# A nanobody against the ribosome-binding factor RbfA

A phenylalanine juts from a beta strand of RbfA, a bacterial protein that helps the 30S ribosomal subunit mature. In this Actinomycetota version, it lies near proline-bearing loops and charged helices. The binder was a 125-residue nanobody with three binding loops, CDR1 to CDR3.

Target sequence: MASSRMRRVDEAIREVAADTITKQIKDPRVGFVTVTDVQTTPDLSSARVHVSIFAAPSGPDECLEALNSAHGVVQRELARQLRMKRTPTVEFVIDTTPATAARLEEILEQVDLLDEADPE

Starting nanobody: QVQLVESGGGSVQAGGSLRLSCAASGYVGSIARMGWFRQAPGKEREGVAALVVDILSAYYADSVKGRFTVSLDNAKNTVYLQMNSLKPEDTALYYCAAAMVVRPRSGSLYAVIYWGQGTQVTVSA

Backbone model:
């Protein structure tokens, strides 16, 4: 079971990755993607970022290739925004679980929605 | 709340043209990506065209390249899909989608996708 500190690290990486993928990765092949989970090694050497691909114009494989070719953009944002001892290497993997749709519906039910950009 | 409303669907003979519209409203901030998707009866939803909004960079499915064009009218917050040289296999329900970042009351950031209800396009031989 992951420690409470590692759970906080994973959540922080998830937020940065979600924002970065959506706002900064400009390859249109990325399409429409959400970040569902992050698993970071305790020594902070690597982070596996799980993504759900709802629809990509050229299919999920090209979307994943585009994301992985842009991992440096995400890693740079992690270094800029998070105060960790080291910046993990990021790898994107596809999340195929059905729970992703249920989680998104739950999130959307909770809010008066505001478009949120990380201002800093 | 965010709303995407498609219009411009209809029936046309093969070789004809249609222009779809998707008006976005109820959001605060900016939409990062907008796209057009379609679903024919008995088939999976497939991507047709996507636009990275801030740089106006577009990508098209191979099946529609050269025939379809996606564009944006910033003054109306509306994305268009110009469909030329239509074929019977283009018959489908066409959906607009928008990708953006939201923050629920819990304070967490999420990348989310909003979908319109769809507009029917029918191309007869």

Every structure and every effect on binding described here was predicted by computation, and none was measured. Residues are numbered sequentially along each chain, without an antibody numbering scheme. Mutations were always in the binder, and each mutant was compared with the baseline, the best design up to that point.

## CDR3 and the target's C-terminal region

The first mutant had lysine in place of Val102, which had rested against target Leu113. It scored below the baseline and gave no reliable binding pose. A charged side chain may have been a poor partner for leucine.

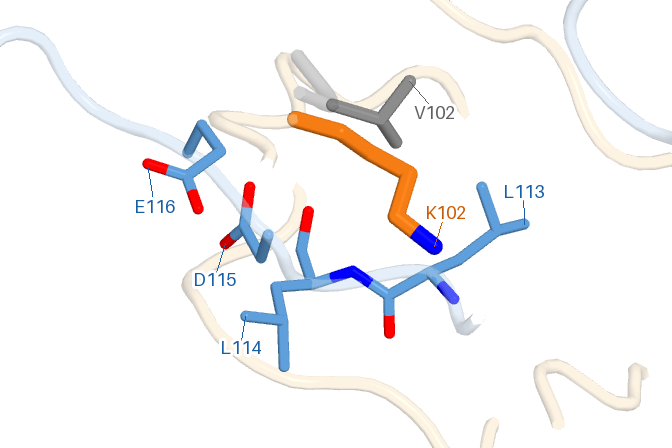
Lysine in place of Val102, laid onto the earlier pose near target Leu113 and Leu114, with the old side chain gray, the new one orange and target residues blue. In every panel, a dashed line is a polar contact in that particular model; a bond that most other predictions lack is treated as absent in the text.

Next came glycine in place of Tyr110 and threonine in place of Ile113. The tyrosine had lain against target Arg14 and Ile107, and the isoleucine against target Phe32 and Phe54. Predicted binding was much weaker, and the pose was uncertain. Both mutations removed nonpolar surface, so either could have been responsible.

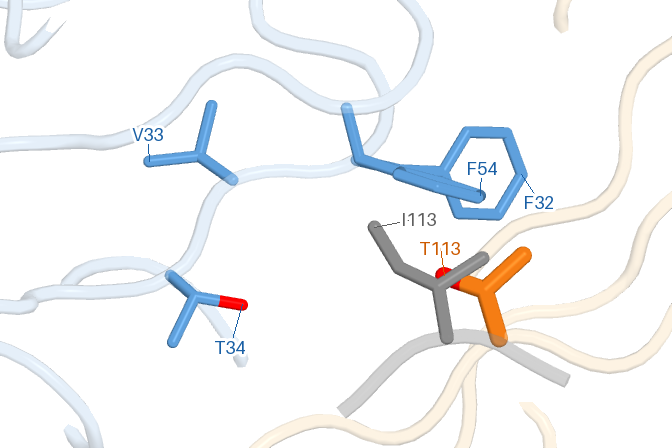
Threonine in place of Ile113, with target Phe32 and Phe54.

Leucine was then put in place of Pro104, a neighbor of target Val111. This was computed to be favorable, and the mutant became the baseline. Leucine kept that contact and reached target Leu114, while binder Arg105 met target Asp118. The longer side chain probably covered more of the helix's nonpolar face.

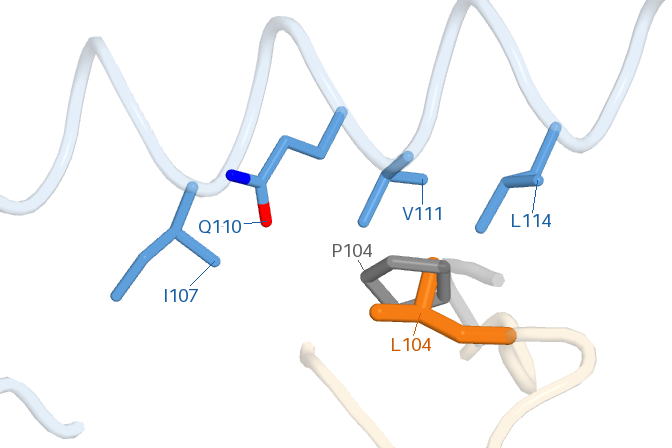
Leucine in place of Pro104, with target Val111 and Leu114.

## Around target Thr22 and Pro28

One mutant combined valine in place of Ala58, which grazed target Pro28, with glutamine in place of Val101, which sat against target Thr22 and Lys23. It scored far below the baseline. Val58 still only grazed the proline. Gln101 hydrogen-bonded to target Asp19 and Lys23 but left Thr22, and binder Leu109 lost its hold on target Glu15. New hydrogen bonds did not guarantee a better interface.

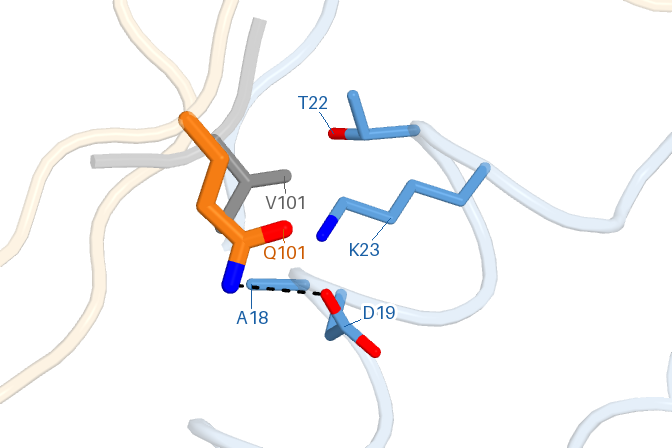
Glutamine in place of Val101, with target Asp19, Thr22 and Lys23.

Valine in place of Ala58 was tried again, now with glutamine in place of Ala99, which had touched target Phe32. Predicted binding was stronger, and both mutations were carried forward. Gln99 kept Phe32, reached target Thr22 and hydrogen-bonded to the backbone of target Val33, while Val58 stayed peripheral. Glutamine's reach may have helped, although neither mutation was tested alone. Since valine was acceptable here, Gln101 was the likelier cause of the previous loss.

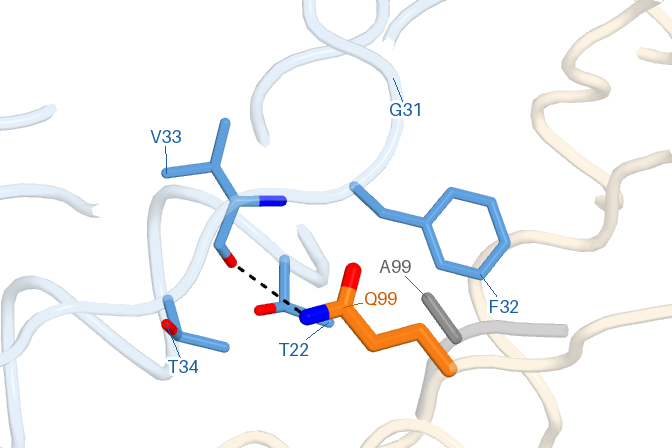
Glutamine in place of Ala99, with target Thr22, Phe32 and Val33.

## The acidic helix and the CDR2 edge

The following mutant carried glycine in place of Ser108 and lysine in place of Leu109. Serine had brushed target Glu11 and Glu15. Leucine had packed against target Glu15 and Asp19, with its backbone hydrogen-bonded to target Arg14 and Glu15. The mutant scored level with the baseline and was set aside. Lys109 kept the backbone bonds and formed a salt bridge with Asp19, but exposed ion pairs often gain little because they compete with water.

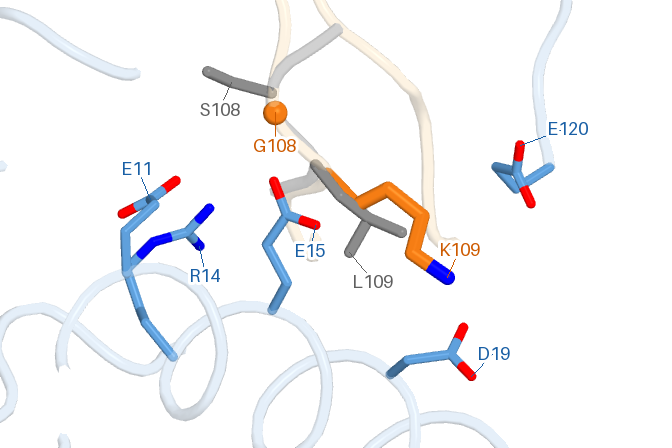
Lysine in place of Leu109 and glycine in place of Ser108, with target Glu11, Arg14, Glu15 and Asp19.

Glycine in place of Ser108, at the fringe of target Glu11 and Glu15, was also tested alone. Predicted binding was essentially unchanged. Glycine made only glancing contacts too, suggesting that the serine side chain had contributed little.

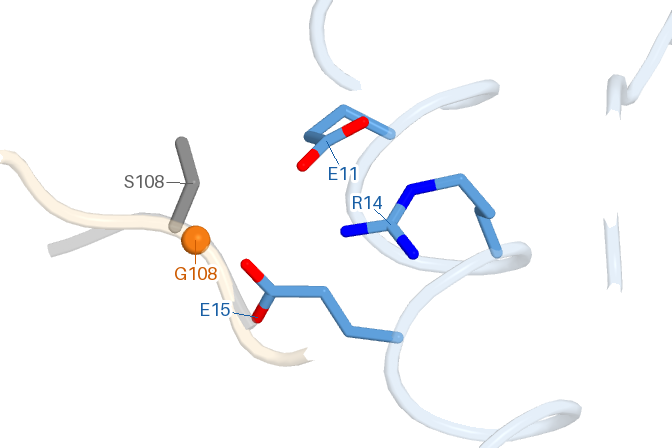
Glycine in place of Ser108, with target Glu11, Arg14 and Glu15.

In CDR2, leucine was put in place of Val58, still just in reach of target Pro28. The mutation was expected to hurt and was dropped. Leucine made no lasting target contact, and binder Ala50, Val52 and Tyr59 lost their contacts with target Pro57, Pro28 and Arg29, respectively. The larger residue may have shifted its neighbors.

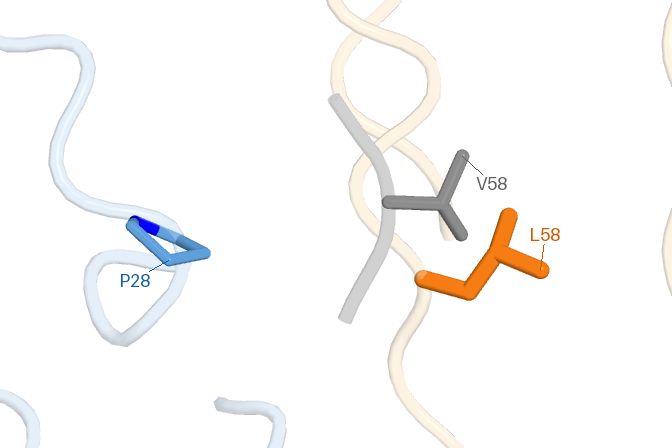
Leucine in place of Val58, with target Pro28.

Valine in place of Leu109 shortened the side chain lying on target Glu15 and Asp19. It was computed to be neutral, so leucine stayed. Valine lost Asp19 but preserved the backbone bonds to target Arg14 and Glu15. As with lysine, the main chain seemed to matter more than the side chain.

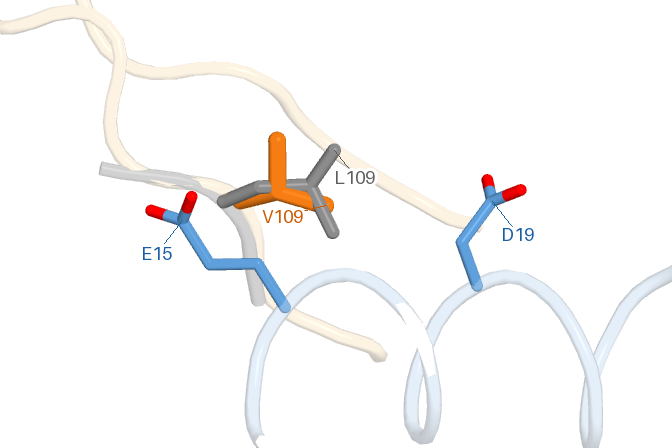
Valine in place of Leu109, with target Glu15 and Asp19.

## CDR1 and CDR3 near target Lys23

Tryptophan in place of Tyr27, which had no persistent target contact, was paired with tyrosine in place of Val101, beside target Thr22 and Lys23. The pair was computed to be strongly unfavorable, and no dependable pose emerged. Tyrosine, like glutamine, may have been too large for position 101, though the tryptophan could not be excluded as a cause.

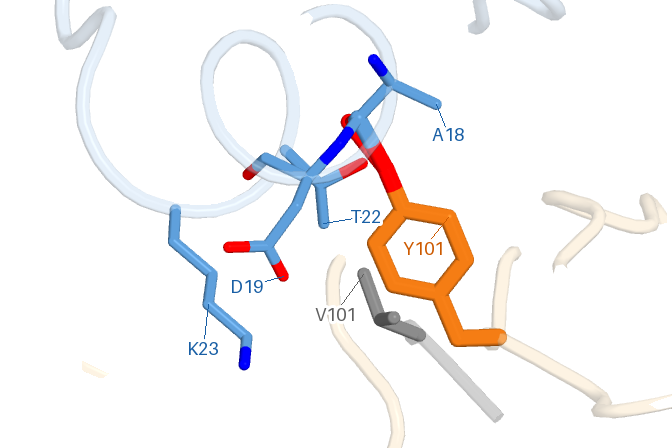
Tyrosine in place of Val101, with target Asp19, Thr22 and Lys23.

Another mutant had leucine in place of Met100, which made no regular contact with the target. It scored about the same as the baseline. Leucine also stayed clear of the target, as might be expected of a conservative exchange outside the interface.

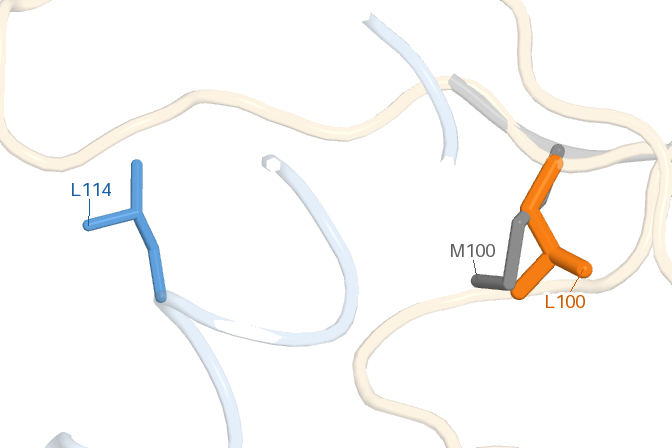
Leucine in place of Met100, with target Leu114.

Glutamine in place of binder Ala32 came together with threonine in place of Ile55. The old residues had touched target Thr22 and Lys26, respectively. This mutant scored above the baseline and replaced it. Gln32 spanned target Thr22 and Lys23, Thr55 stayed on Lys26, and binder Ser57 met target Pro28. Polar side chains plausibly suited these lysine-rich surroundings, but the credit could not be divided.

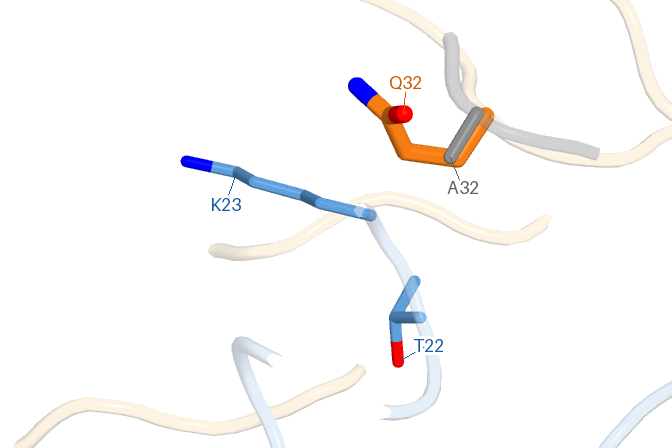
Glutamine in place of Ala32, with target Thr22 and Lys23.

## The surface over target Phe32

In the new baseline, binder Tyr27 lay against target Pro119, and binder Ala97 against target Phe32. A mutant with asparagine in place of Tyr27 and histidine in place of Ala97 was expected to hurt binding badly. Its pose could not be established with confidence. Histidine may have crowded the phenylalanine, though the pairing left the cause open.

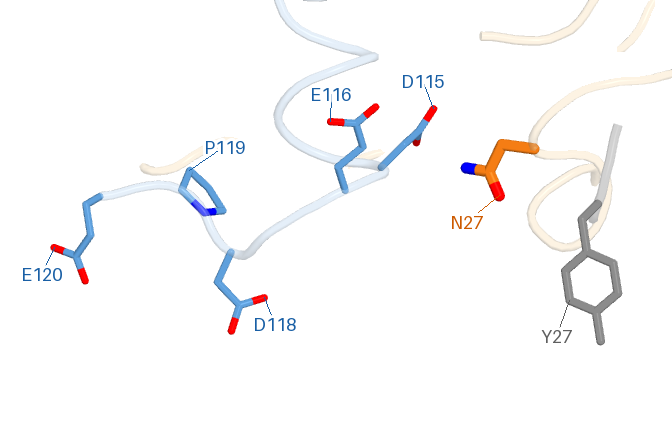
Asparagine in place of Tyr27, with target Asp118, Pro119 and Glu120.

Phenylalanine in place of Ala97, again facing target Phe32, was combined with arginine in place of Gly29, which had no stable contact. Predicted binding was far weaker. Arg29 found no partner, and Phe97 only skimmed target Pro57. Binder Arg33 and Phe37 both lost target Phe32, and binder Gly47 lost its backbone bond to target Ala55. The small alanine had probably left room for the target's ring to nestle among these binder side chains.

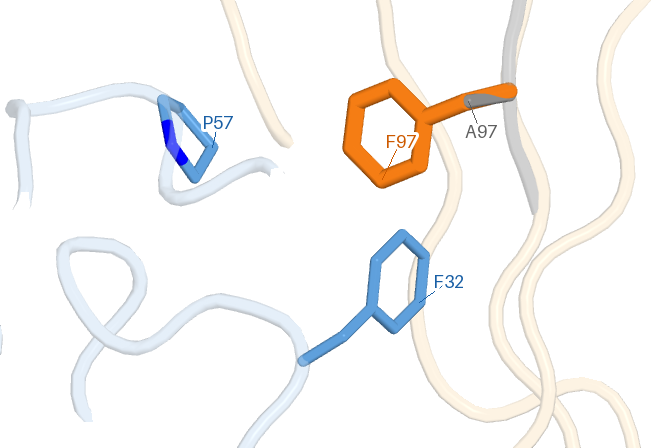
Phenylalanine in place of Ala97, with the old binder laid onto the new pose beside target Phe32 and Pro57.

Leucine in place of Ser57, next to target Pro28, accompanied isoleucine in place of Gln99, which touched target Thr22 and bonded to the Val33 backbone. Together they were expected neither to help nor to hurt, and neither was kept. Leu57 stayed on Pro28, while Ile99 traded the glutamine's contacts for packing on target Phe32. The hydrogen bond thus appeared replaceable, at least alongside Leu57.

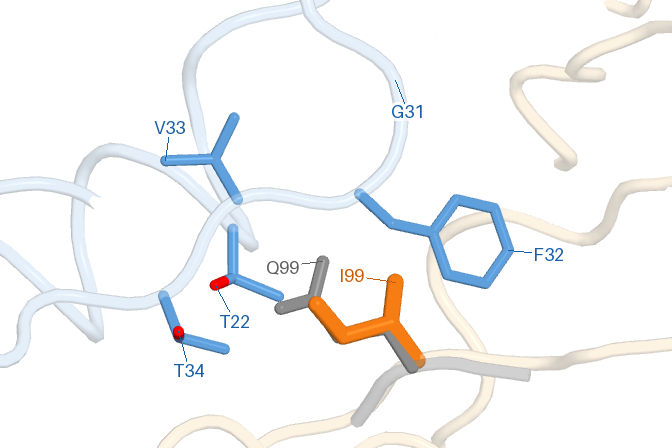
Isoleucine in place of Gln99, with target Thr22, Phe32 and Val33.

## CDR1 and the target's tail

Serine was put in place of Tyr27, the residue lying on target Pro119. Predicted binding held roughly steady. Serine made no consistent contact, so the tail contact seemed dispensable. This also pointed toward His97 as the trouble in the earlier asparagine mutant.

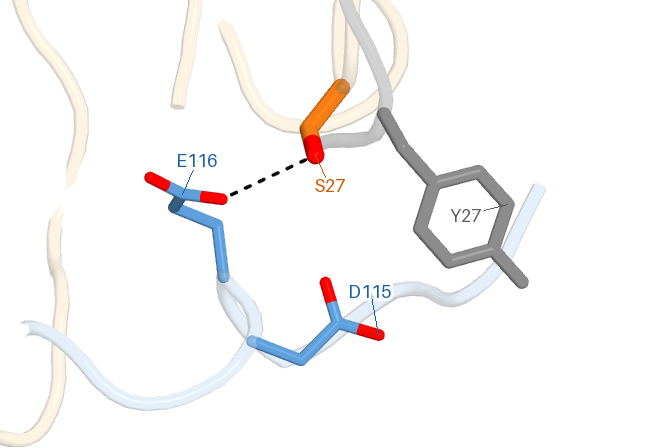
Serine in place of Tyr27, with the old binder laid onto the new pose near target Asp115 and Glu116.

Serine in place of the noncontacting Gly29 was joined by lysine in place of Leu109, on target Glu15 and Asp19. The mutant scored on a par with the baseline. Ser29 remained off the target. Lys109 kept the backbone bonds and formed salt bridges with target Asp19 and Glu120, but approached target Lys23, whose like charge may have offset the attraction.

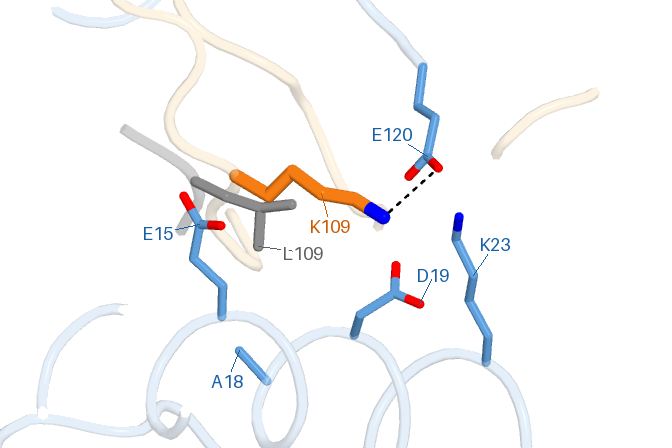
Lysine in place of Leu109, with target Glu15, Asp19, Lys23 and Glu120.

Glutamate in place of Gly29 brought a negative charge to that same position off the interface. The computed effect was negligible, and glutamate found no target partner. Such tolerance suggested that Phe97, more than Arg29, had caused their joint loss.

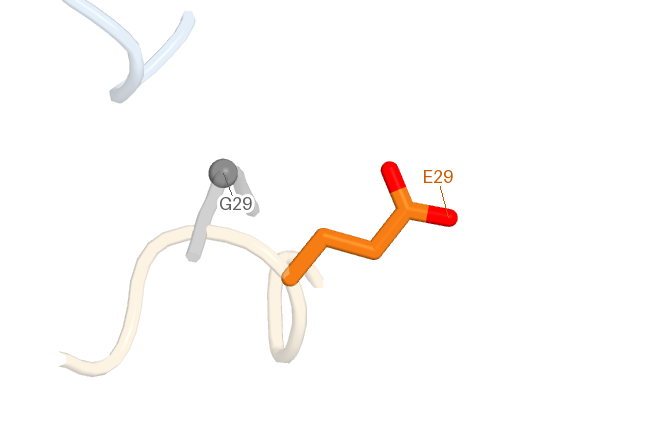
Glutamate in place of Gly29, with the old binder laid onto the new pose and no target residue close enough to draw.

## The whole interface

The best design carried glutamine in place of Ala32 and Ala99, threonine in place of Ile55, valine in place of Ala58 and leucine in place of Pro104. It scored far above the starting nanobody, and its interface was predicted with confidence.

Final nanobody: QVQLVESGGGSVQAGGSLRLSCAASGYVGSIQRMGWFRQAPGKEREGVAALVVDTLSVYYADSVKGRFTVSLDNAKNTVYLQMNSLKPEDTALYYCAAQMVVRLRSGSLYAVIYWGQGTQVTVSA

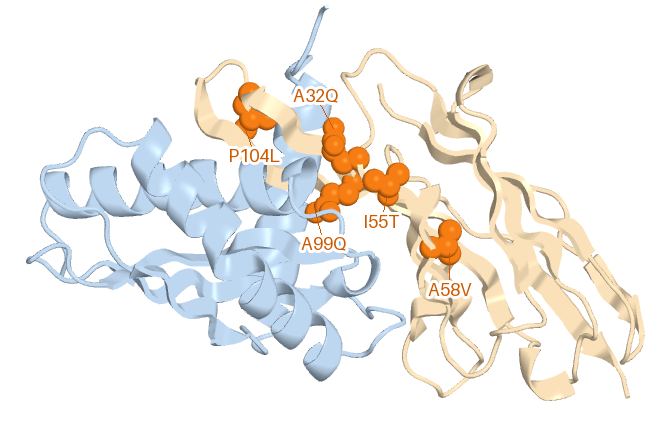
The final complex, with the target pale blue, the binder pale orange and side chains differing from the start shown as orange spheres.

The predictions favored a close fit around target Phe32, supplied by binder Arg33, Phe37, a small Ala97 and a hydrophobic Ile113. They favored nonpolar side chains at binder positions 102 and 104, toward the target's C-terminal helix, and a compact valine at 101 against target Thr22 and Lys23. Glutamines at 32 and 99 suited that region, although each arrived with a second mutation. Binder Asp54 paired with target Lys26, Val52 and Tyr59 covered target Pro28, and the backbone at 109 held target Arg14 and Glu15.

Binder positions 27, 29, 100, 108 and 109 tolerated some substitutions, and added salt bridges at 109 brought no predicted gain. The predictions argued against lysine at 102 and leucine at 58 and, on the evidence of paired mutations, against larger residues at 97 or 101 and the joint loss of Tyr110 and Ile113.